Mutations in an antibody Fv directed at a thioredoxin domain-containing protein

The target was a thioredoxin domain-containing protein from Aeromonadaceae: MSRLKRLLGYALLMFMVMTAVDLWRSRDLPASAEVLGTLTTLDGNTVDLAAQSRQEPVLLYVWASWCGVCRLVSPMVNLVPGTVMSIAIASGSDQKVAAYMAGKGHDFEVINDADNRLARRLGIGVTPTLMVVHQGELKLATTGFTTLPGMLLRRWLVRIGD

The starting Fv, numbered sequentially along each chain, was: VH: EVQLVQSGGDLVQPGGSLRLSCAVSGFYIALVTMTWVRQAPGRGLEWVSLIQRDGKTNYADSVKGRFTISRDNSKNTLYLQMNSLRVEDTAVYYCARVYDPRHQPLYLDYWGQGTLVTVSS VL: DIQMTQSPSALSASVGDRVTITCQASQDPNAFYNWYQQKPGKAPKLLIYDASKLATGVPSRFSGGGSGTDFTFTISSLQPEDIATYYCHQVYNYRMTFGQGTKVELK

Predicted complex (target, then binder):
């Protein structure tokens, strides 16, 4: 009983610390999604993320084809319901990125950022990076490994301020 | 910028074969669902076949077993192989993109210019 | 498969008239329903998707409605450029069907 209470206490503390770090990082990234403007996905759709995020929260996933951690994260992103958008950085030509995604069976939409212009506008230098776009704002960013429950929780949390 | 350019239409005899092509620019067919729709002269639109991004195919009952939809992702080109052609297969054939967000097909948004296939003796 | 029965097959109307076209599905499989315009010698163009939503760049005189198995398409005030053939369309589980078409002519 006391050992179980101690383990639950450590788990709660770790959760609170991780949440605080993510909130602090989100505070340091007050960038508007308007900086991205209108973009075209590789499957031919025109997207305005700021406008789209005013209808429902958008999970934004920044990845690269050479990123080892992204190989673990991308399958989980593929399972996220609702609106998901991704940016591939430094992964080669549009055709190479399209072939990579088709070969991996990844169904999330992709904008190719071969020269990292979009990543620089977002202030992003690390992959994988996940964030939520909501009401035209970039929120709850995290870098490195995250899980499907963590992705879903971030999207749910932005709605609380509605 | 988005263009679907069709080719391969011809006059063929009943029982013959023909392959239609649809060369796509402005998007990558490896990431989308594509379809063929035909229209006999003076008649309405008839769906023919569809290929999903994962390669799964569906066919209308009228063409199943005779037609094969395929694609070459490296050439960004959609194909329709038509075998055992019949007079009633005479039509203008259109290729089109199916807008299918999250594997829910909704509508056809980009269309090719059409190509005429005539099957007659 | 779902059959789409469209009526009328043809109509004549004057400029400014309200035009209504109906389409009935043989089943209610919770499909997606769309309307297309086709002018002679051209590929079809999407006007209405998901029964009632207006496609980008489509004039507001076009509208759609209905539910279940009964769907309507309306042009509130016919213009000369609206002379075309109109098709209803359903999509269910990567299979699709078109109505027979309605030819709209100027009276």
């Amino acid at each position: 009983m006391s050992r179980l209470k101690r383990l639950l206490g450590y788990a709660l503390l770790m959760f609170m610390v991780m949440t605080a770090v993510d909130l602090w990082r989100s505070r340091d990234l007050p960038a508007s999604a308007e900086v991205l403007g209108t973009l075209t996905t590789l499957d031919g759709n025109t997207v305005d993320l700021a406008a789209q995020s005013r209808q429902e929260p958008v999970l934004l996933y920044v990845w690269a084809s050479w990123c080892g951690v992204c190989r673990l994260v991308s399958p989980m992103v593929n399972l996220v319901p609702g609106t998901v958008m991704s940016i591939a950085i430094a992964s080669g030509s549009d055709q190479k990125v399209a072939a990579y995604m088709a070969g991996k069976g990844h169904d999330f939409e992709v904008i190719n950022d071969a020269d990292n212009r979009l990543a620089r506008r977002l202030g992003i230098g690390v992959t994988p990076t996940l964030m939520v776009v909501h009401q035209g704002e970039l929120k709850l960013a995290t870098t490195g490994f995250t899980t499907l429950p963590g992705m879903l929780l971030r999207r749910w949390l932005v709605r609380i301020g509605d | 910028e988005v263009q679907l350019v069709q080719s391969g239409g011809d006059l063929v005899q009943p029982g013959g074969s023909l392959r239609l092509s649809c060369a796509v620019s402005g998007f990558y067919i490896a990431l989308v669902t594509m379809t063929w729709v035909r229209q006999a002269p003076g008649r309405g639109l008839e769906w023919v076949s569809l290929i999903q991004r994962d390669g799964k195919t569906n066919y209308a009952d009228s063409v199943k077993g005779r037609f094969t939809i395929s694609r070459d992702n490296s050439k960004n080109t959609l194909y329709l192989q038509m075998n055992s052609l019949r007079v009633e297969d005479t039509a203008v054939y259109y290729c089109a993109r199916v807008y299918d967000p999250r594997h829910q097909p909704l509508y056809l948004d980009y269309w090719g210019q059409g190509t005429l296939v005539t099957v007659s003796s | 498969d779902i059959q789409m029965t469209q009526s009328p097959s043809a109509l004549s109307a004057s400029v400014g008239d309200r035009v209504t076209i109906t389409c009935q599905a043989s089943q209610d499989p919770n499909a997606f329903y769309n309307w297309y315009q086709q002018k002679p010698g051209k590929a079809p163009k999407l006007l209405i998707y998901d029964a009632s939503k207006l496609a980008t760049g489509v004039p507001s005189r076009f509208s759609g409605g209905g539910s279940g198995t009964d769907f309507t398409f309306t042009i509130s005030s016919l213009q000369p450029e609206d002379i075309a053939t109109y098709y209803c369309h359903q999509v269910y589980n990567y299979r699709m069907t078109f109505g027979q078409g309605t030819k709209v002519e100027l009276k």

All structures and all effects on binding came from computation, not from experiment.

The first mutant carried VH Ala30→Val in CDR-H1, where the alanine only grazed target Ala102. The mutation was predicted to improve binding, and this mutant became the baseline. Valine rested against both Ala98 and Ala102, one turn apart on a target helix. Its two extra methyl groups probably filled a small nonpolar space over these short side chains.

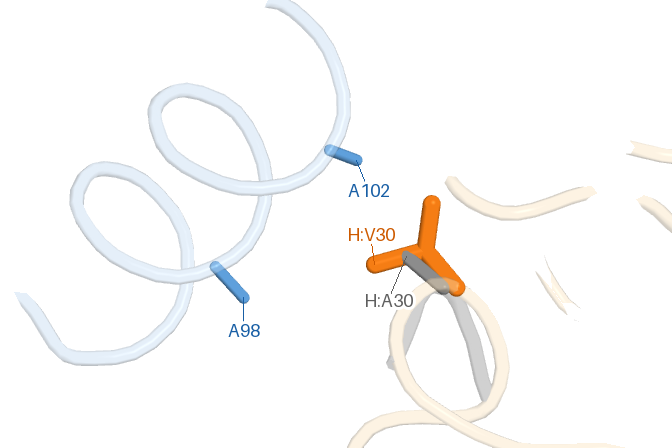
VH Ala30→Val beside target Ala98 and Ala102, with the old side chain in gray, the new one in orange and target residues in blue. Here and below, any dashes link polar atoms that lie close in one sampled model; a bond that most other predictions lack is treated as absent in the text.

In CDR-H3, VH His103→Phe replaced a histidine that lay against target Asp107 and hydrogen-bonded to it. This change was expected to reduce affinity. Phenylalanine still touched the aspartate but could not bond to it, and VH Arg53 lost both its salt bridge to target Asp107 and its hydrogen bond to the backbone of target His106. A nonpolar ring beside the carboxylate apparently unsettled the surrounding polar network.

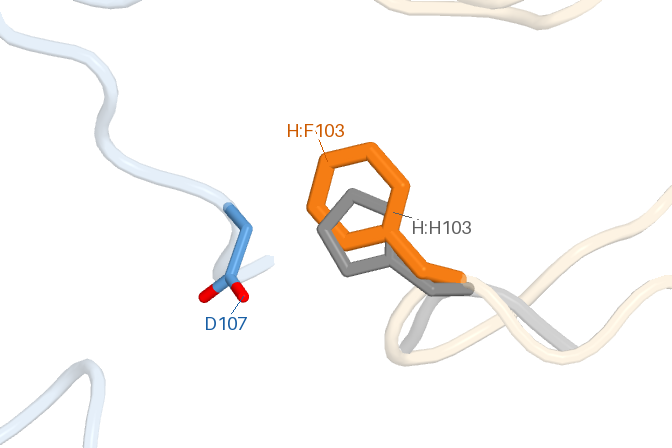
VH His103→Phe next to target Asp107.

VH Arg53→Val altered the CDR-H2 arginine itself, which in the baseline paired with target Asp107 and bonded to the His106 backbone. Binding was predicted to be impaired. Valine made no lasting contact with the target, presumably because it had neither the reach nor the charged, hydrogen-donating tip that those interactions required.

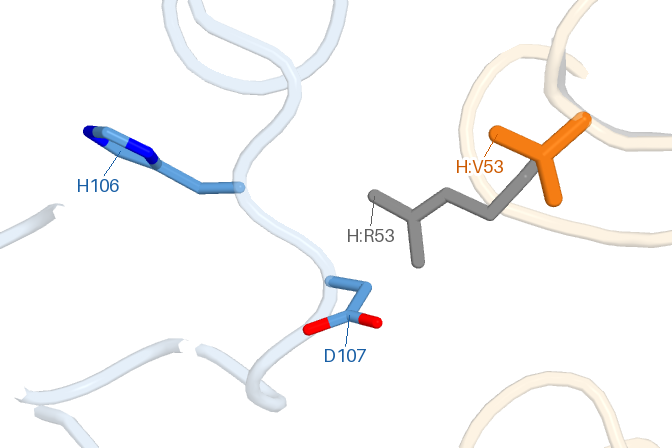
VH Arg53→Val with target His106 and Asp107.

The mutation VH Tyr110→Leu exchanged a CDR-H3 tyrosine that hydrogen-bonded to the backbone of target Gly44. It was expected to reduce affinity relative to the baseline. Leucine did not engage the target consistently, and the bond from VH Arg97 to target Asn45 also disappeared. The tyrosine may therefore have helped to position that arginine as well as supplying its own bond.

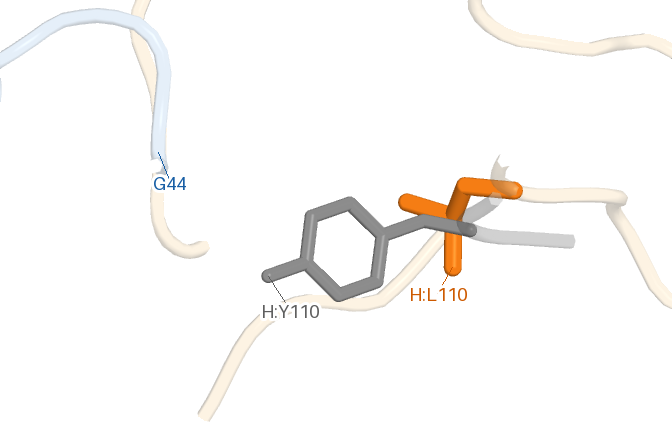
VH Tyr110→Leu near target Gly44.

VH Tyr28→Lys changed a CDR-H1 residue that lay across target Leu42, Asp94, Gln95 and Ala98, with a hydrogen bond to Asp94 and a backbone-to-backbone bond to Leu42. The substitution was predicted to impair binding. Lysine kept the backbone bond and touched Asp94 and Ala98, but gave up the other packing and formed neither a hydrogen bond nor a salt bridge with Asp94. A flexible, positively charged chain seemed a poor substitute for the broad phenolic ring, even beside an acidic residue.

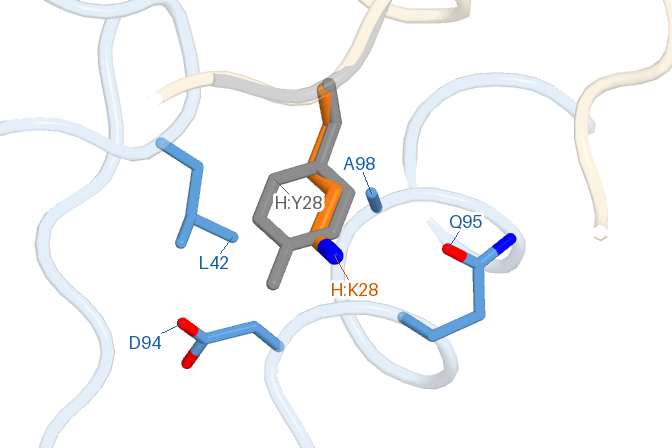
VH Tyr28→Lys among target Leu42, Asp94, Gln95 and Ala98.

With VH Arg102→Ile, the residue replaced was a CDR-H3 arginine that donated a hydrogen bond to the backbone of target Val80. Affinity was expected to fall sharply. Isoleucine had no stable contact with the target, which suggested that reaching this loop depended on a long side chain ending in hydrogen-bond donors.

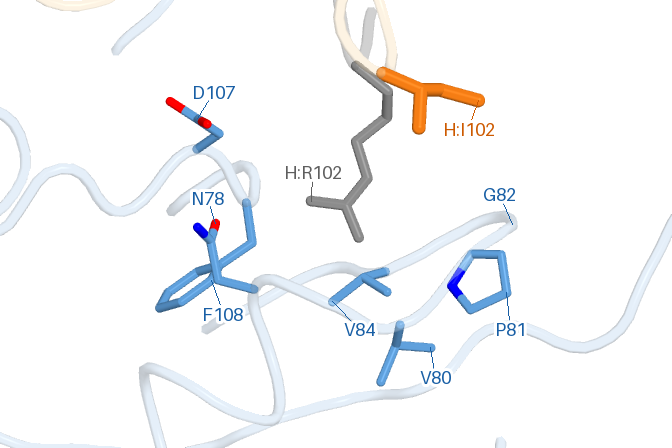
VH Arg102→Ile with the target region around Val80, Pro81 and Gly82.

The next mutant, VH Leu31→Met, concerned a CDR-H1 leucine nestled against target Leu42 and Ala98. Impaired binding was predicted. Methionine retained Ala98 but left Leu42 for target Asp43 and Met101, while the salt bridge between VH Arg53 and target Asp107 was lost. The branched leucine probably matched this hydrophobic patch better than a longer, unbranched chain did.

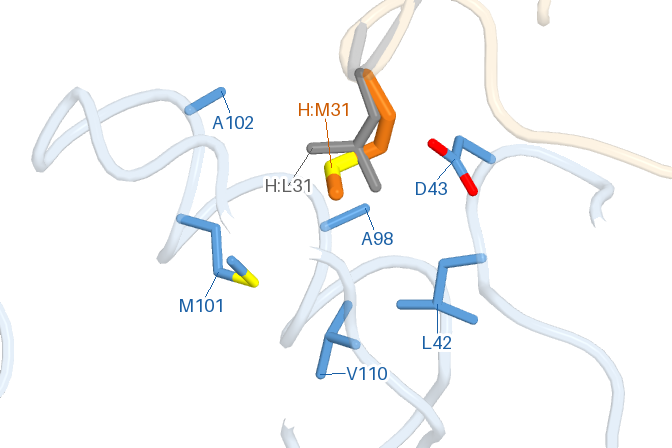
VH Leu31→Met amid target residues including Leu42, Asp43, Ala98 and Met101.

VH Arg53→Met returned to the arginine that held the target His106 backbone and the Asp107 carboxylate. This mutation was predicted to impair binding severely. Methionine reached Asp107 but made neither polar interaction, so length without charge or donors appeared insufficient. The contacts did not establish why it fared worse than valine.

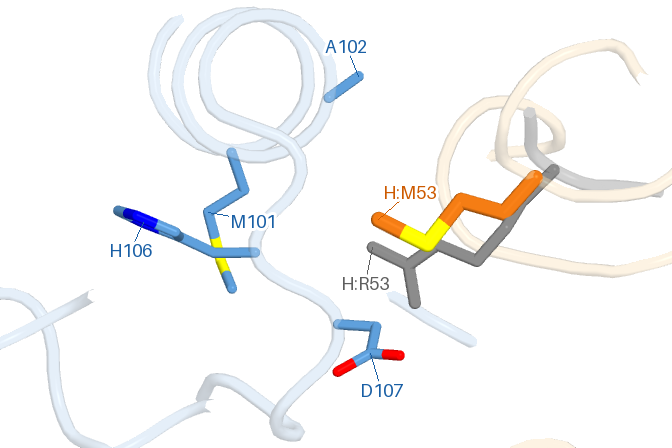
VH Arg53→Met with target Met101, Ala102, His106 and Asp107.

In VH Tyr28→Val, a small branched residue replaced the tyrosine that spanned target Leu42, Asp94, Gln95 and Ala98 and bonded to the first two. The expected result was reduced affinity. Valine touched the same residues and kept the backbone bond to Leu42, but not the bond to Asp94. Elsewhere, VH Asn73 gained contact with target Gln95 and a bond to its backbone, whereas VH Phe27 parted from target Gly44, VH Val30 parted from target Ala102, and VH Arg97 lost its bond to target Asn45. The loop may have shifted around the smaller residue at a cost to its neighbors.

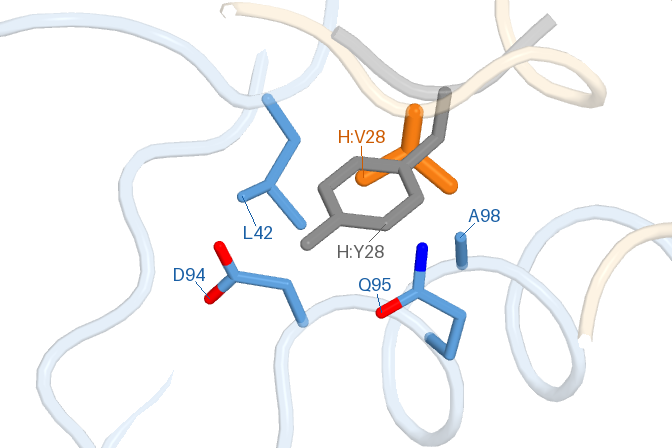
VH Tyr28→Val facing target Leu42, Asp94, Gln95 and Ala98.

At the adjacent CDR-H1 position, VH Phe27→His replaced a ring that sat against target Asp43 and Gly44. The mutation was expected to reduce affinity greatly. Histidine stayed on Asp43 but no longer covered Gly44. Its polar ring was probably less suited than a hydrocarbon side chain to lying over the glycine backbone.

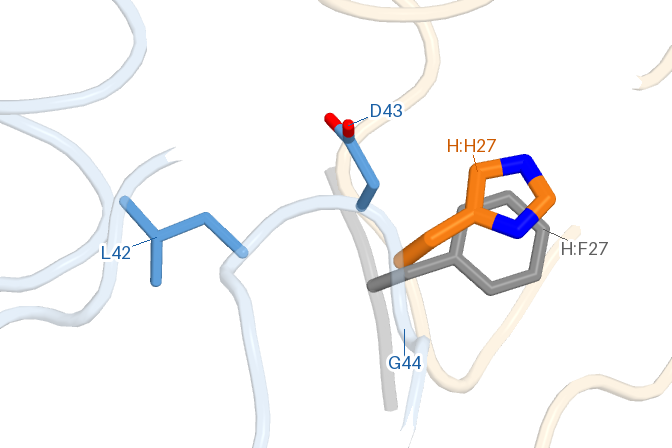
VH Phe27→His alongside target Leu42, Asp43 and Gly44.

VH Arg97→Asn changed the CDR-H3 arginine that hydrogen-bonded to target Asn45 and to the backbone of target Asp43. A large impairment of binding was predicted. The mutant could not be placed reliably on the target, so its contacts were unknown. Asparagine was plausibly too short to bridge the two partners.

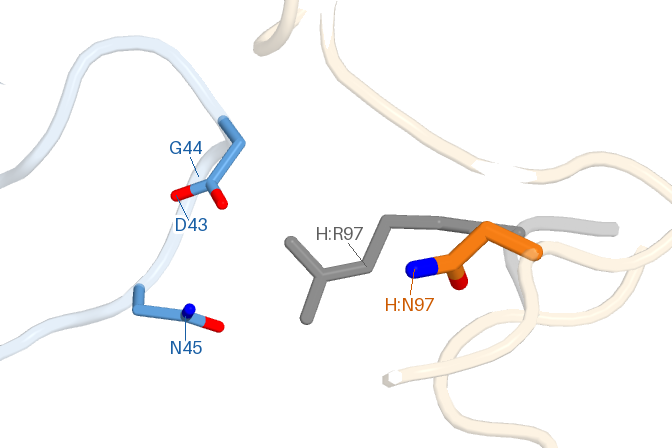
VH Arg97→Asn with target Asp43, Gly44 and Asn45.

VH Phe27→Leu put an aliphatic side chain in place of the ring lying on target Asp43 and Gly44. It was expected to enhance affinity, and it joined VH Val30 in the new baseline. Leucine touched the same target residues, so the contacts alone did not explain the gain. Together with the histidine result, this suggested that the site favored nonpolar character over aromaticity, with leucine perhaps fitting more easily.

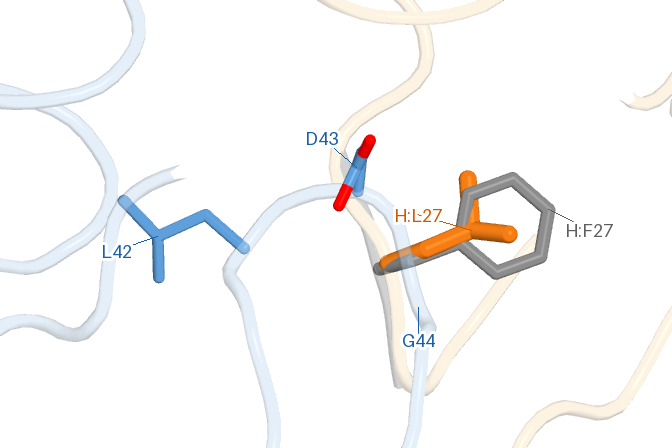
VH Phe27→Leu alongside target Leu42, Asp43 and Gly44.

On this baseline, VH Tyr28→Thr replaced a tyrosine that kept its earlier contacts and now hydrogen-bonded to target Gln95 as well as Asp94. The change was predicted to impair binding. Threonine preserved only the backbone bond to target Leu42 and the packing against target Ala98. Its hydroxyl probably sat too close to the main chain to reach the polar residues of the helix.

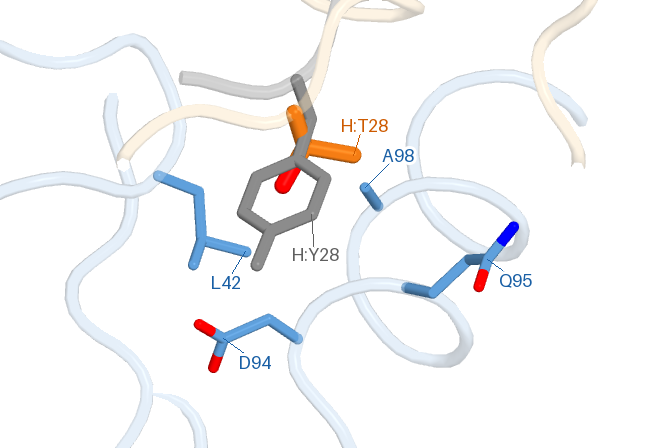
VH Tyr28→Thr among target Leu42, Asp94, Gln95 and Ala98.

VH Arg97→Lys substituted another basic residue for the arginine bonded to target Asn45 and the Asp43 backbone. Affinity was expected to be reduced. Lysine only brushed those residues, and VH Tyr110 lost its bond to the target Gly44 backbone. Positive charge alone seemed inadequate, probably because the planar guanidinium group of arginine can donate hydrogen bonds across a wider span.

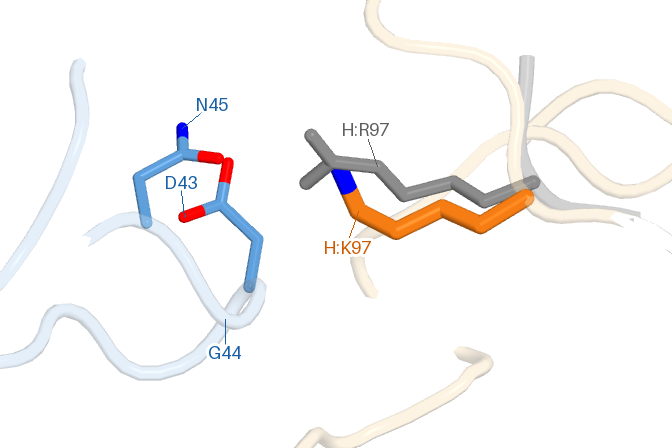
VH Arg97→Lys near target Asp43, Gly44 and Asn45.

VH Val30→Tyr exchanged the valine resting on target Ala98 and Ala102 for an aromatic residue. This was predicted to impair binding markedly. Tyrosine kept both contacts, added target Ala99 and bonded to the target Gln95 backbone, while VH Arg102 gained a bond to the target Asn78 backbone. VH Leu27, however, lost contact with target Gly44. The bulky ring may have displaced CDR-H1, although the contacts, which were mostly gains, did not account for so large an effect.

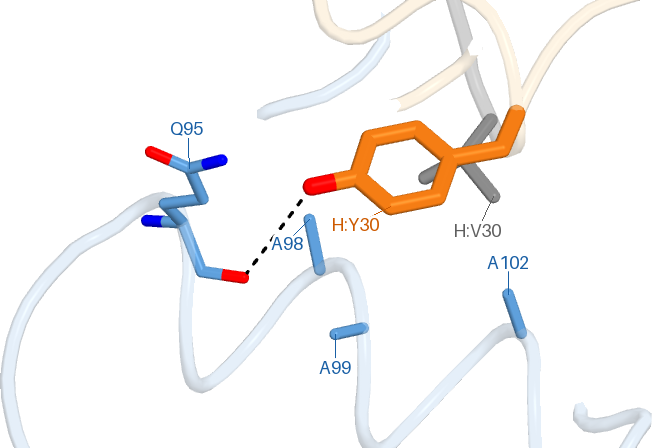
VH Val30→Tyr with target Gln95, Ala98, Ala99 and Ala102.

The best design overall was VH Phe27→Leu + Ala30→Val: VH: EVQLVQSGGDLVQPGGSLRLSCAVSGLYIVLVTMTWVRQAPGRGLEWVSLIQRDGKTNYADSVKGRFTISRDNSKNTLYLQMNSLRVEDTAVYYCARVYDPRHQPLYLDYWGQGTLVTVSS VL: DIQMTQSPSALSASVGDRVTITCQASQDPNAFYNWYQQKPGKAPKLLIYDASKLATGVPSRFSGGGSGTDFTFTISSLQPEDIATYYCHQVYNYRMTFGQGTKVELK

Together, the two mutations were expected to enhance affinity greatly over the starting Fv. The interface was modelled with confidence, and its contacts came from the three VH CDRs, with none identified from VL.

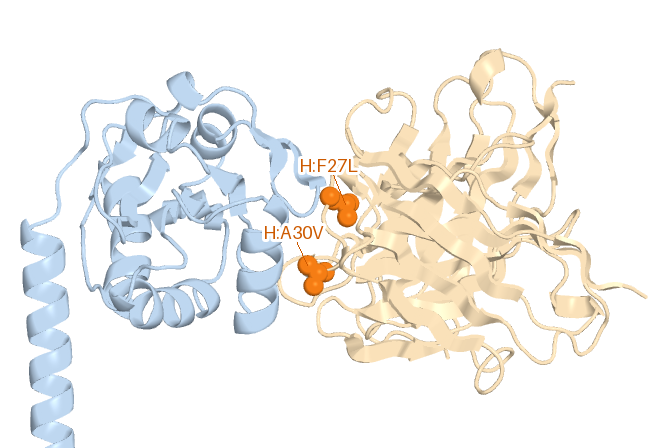
The whole final complex, with the target in pale blue, the Fv in pale orange and the side chains of VH Leu27 and Val30 as orange spheres.

Against this target, the predictions favored compact, branched hydrophobic residues in CDR-H1: VH Leu27 over target Asp43 and Gly44, VH Val30 on target Ala98 and Ala102, and VH Leu31 against target Leu42 and Ala98. Among them, VH Tyr28 provided a ring and a far-reaching hydroxyl for the helix at target Asp94 and Gln95. The other loops called for long or ring-bearing hydrogen-bond donors: VH Arg53 and His103 around target Asp107, VH Arg97 and Tyr110 along target Asp43 to Asn45, and VH Arg102 at the backbone of target Val80 and Gly82. The predictions disfavored nonpolar replacements at VH 53, 102, 103 and 110, and asparagine or even lysine at VH 97. In CDR-H1, they argued against a polar ring at VH 27, loss of the tyrosine at VH 28, a bulky ring at VH 30 and an unbranched methionine at VH 31.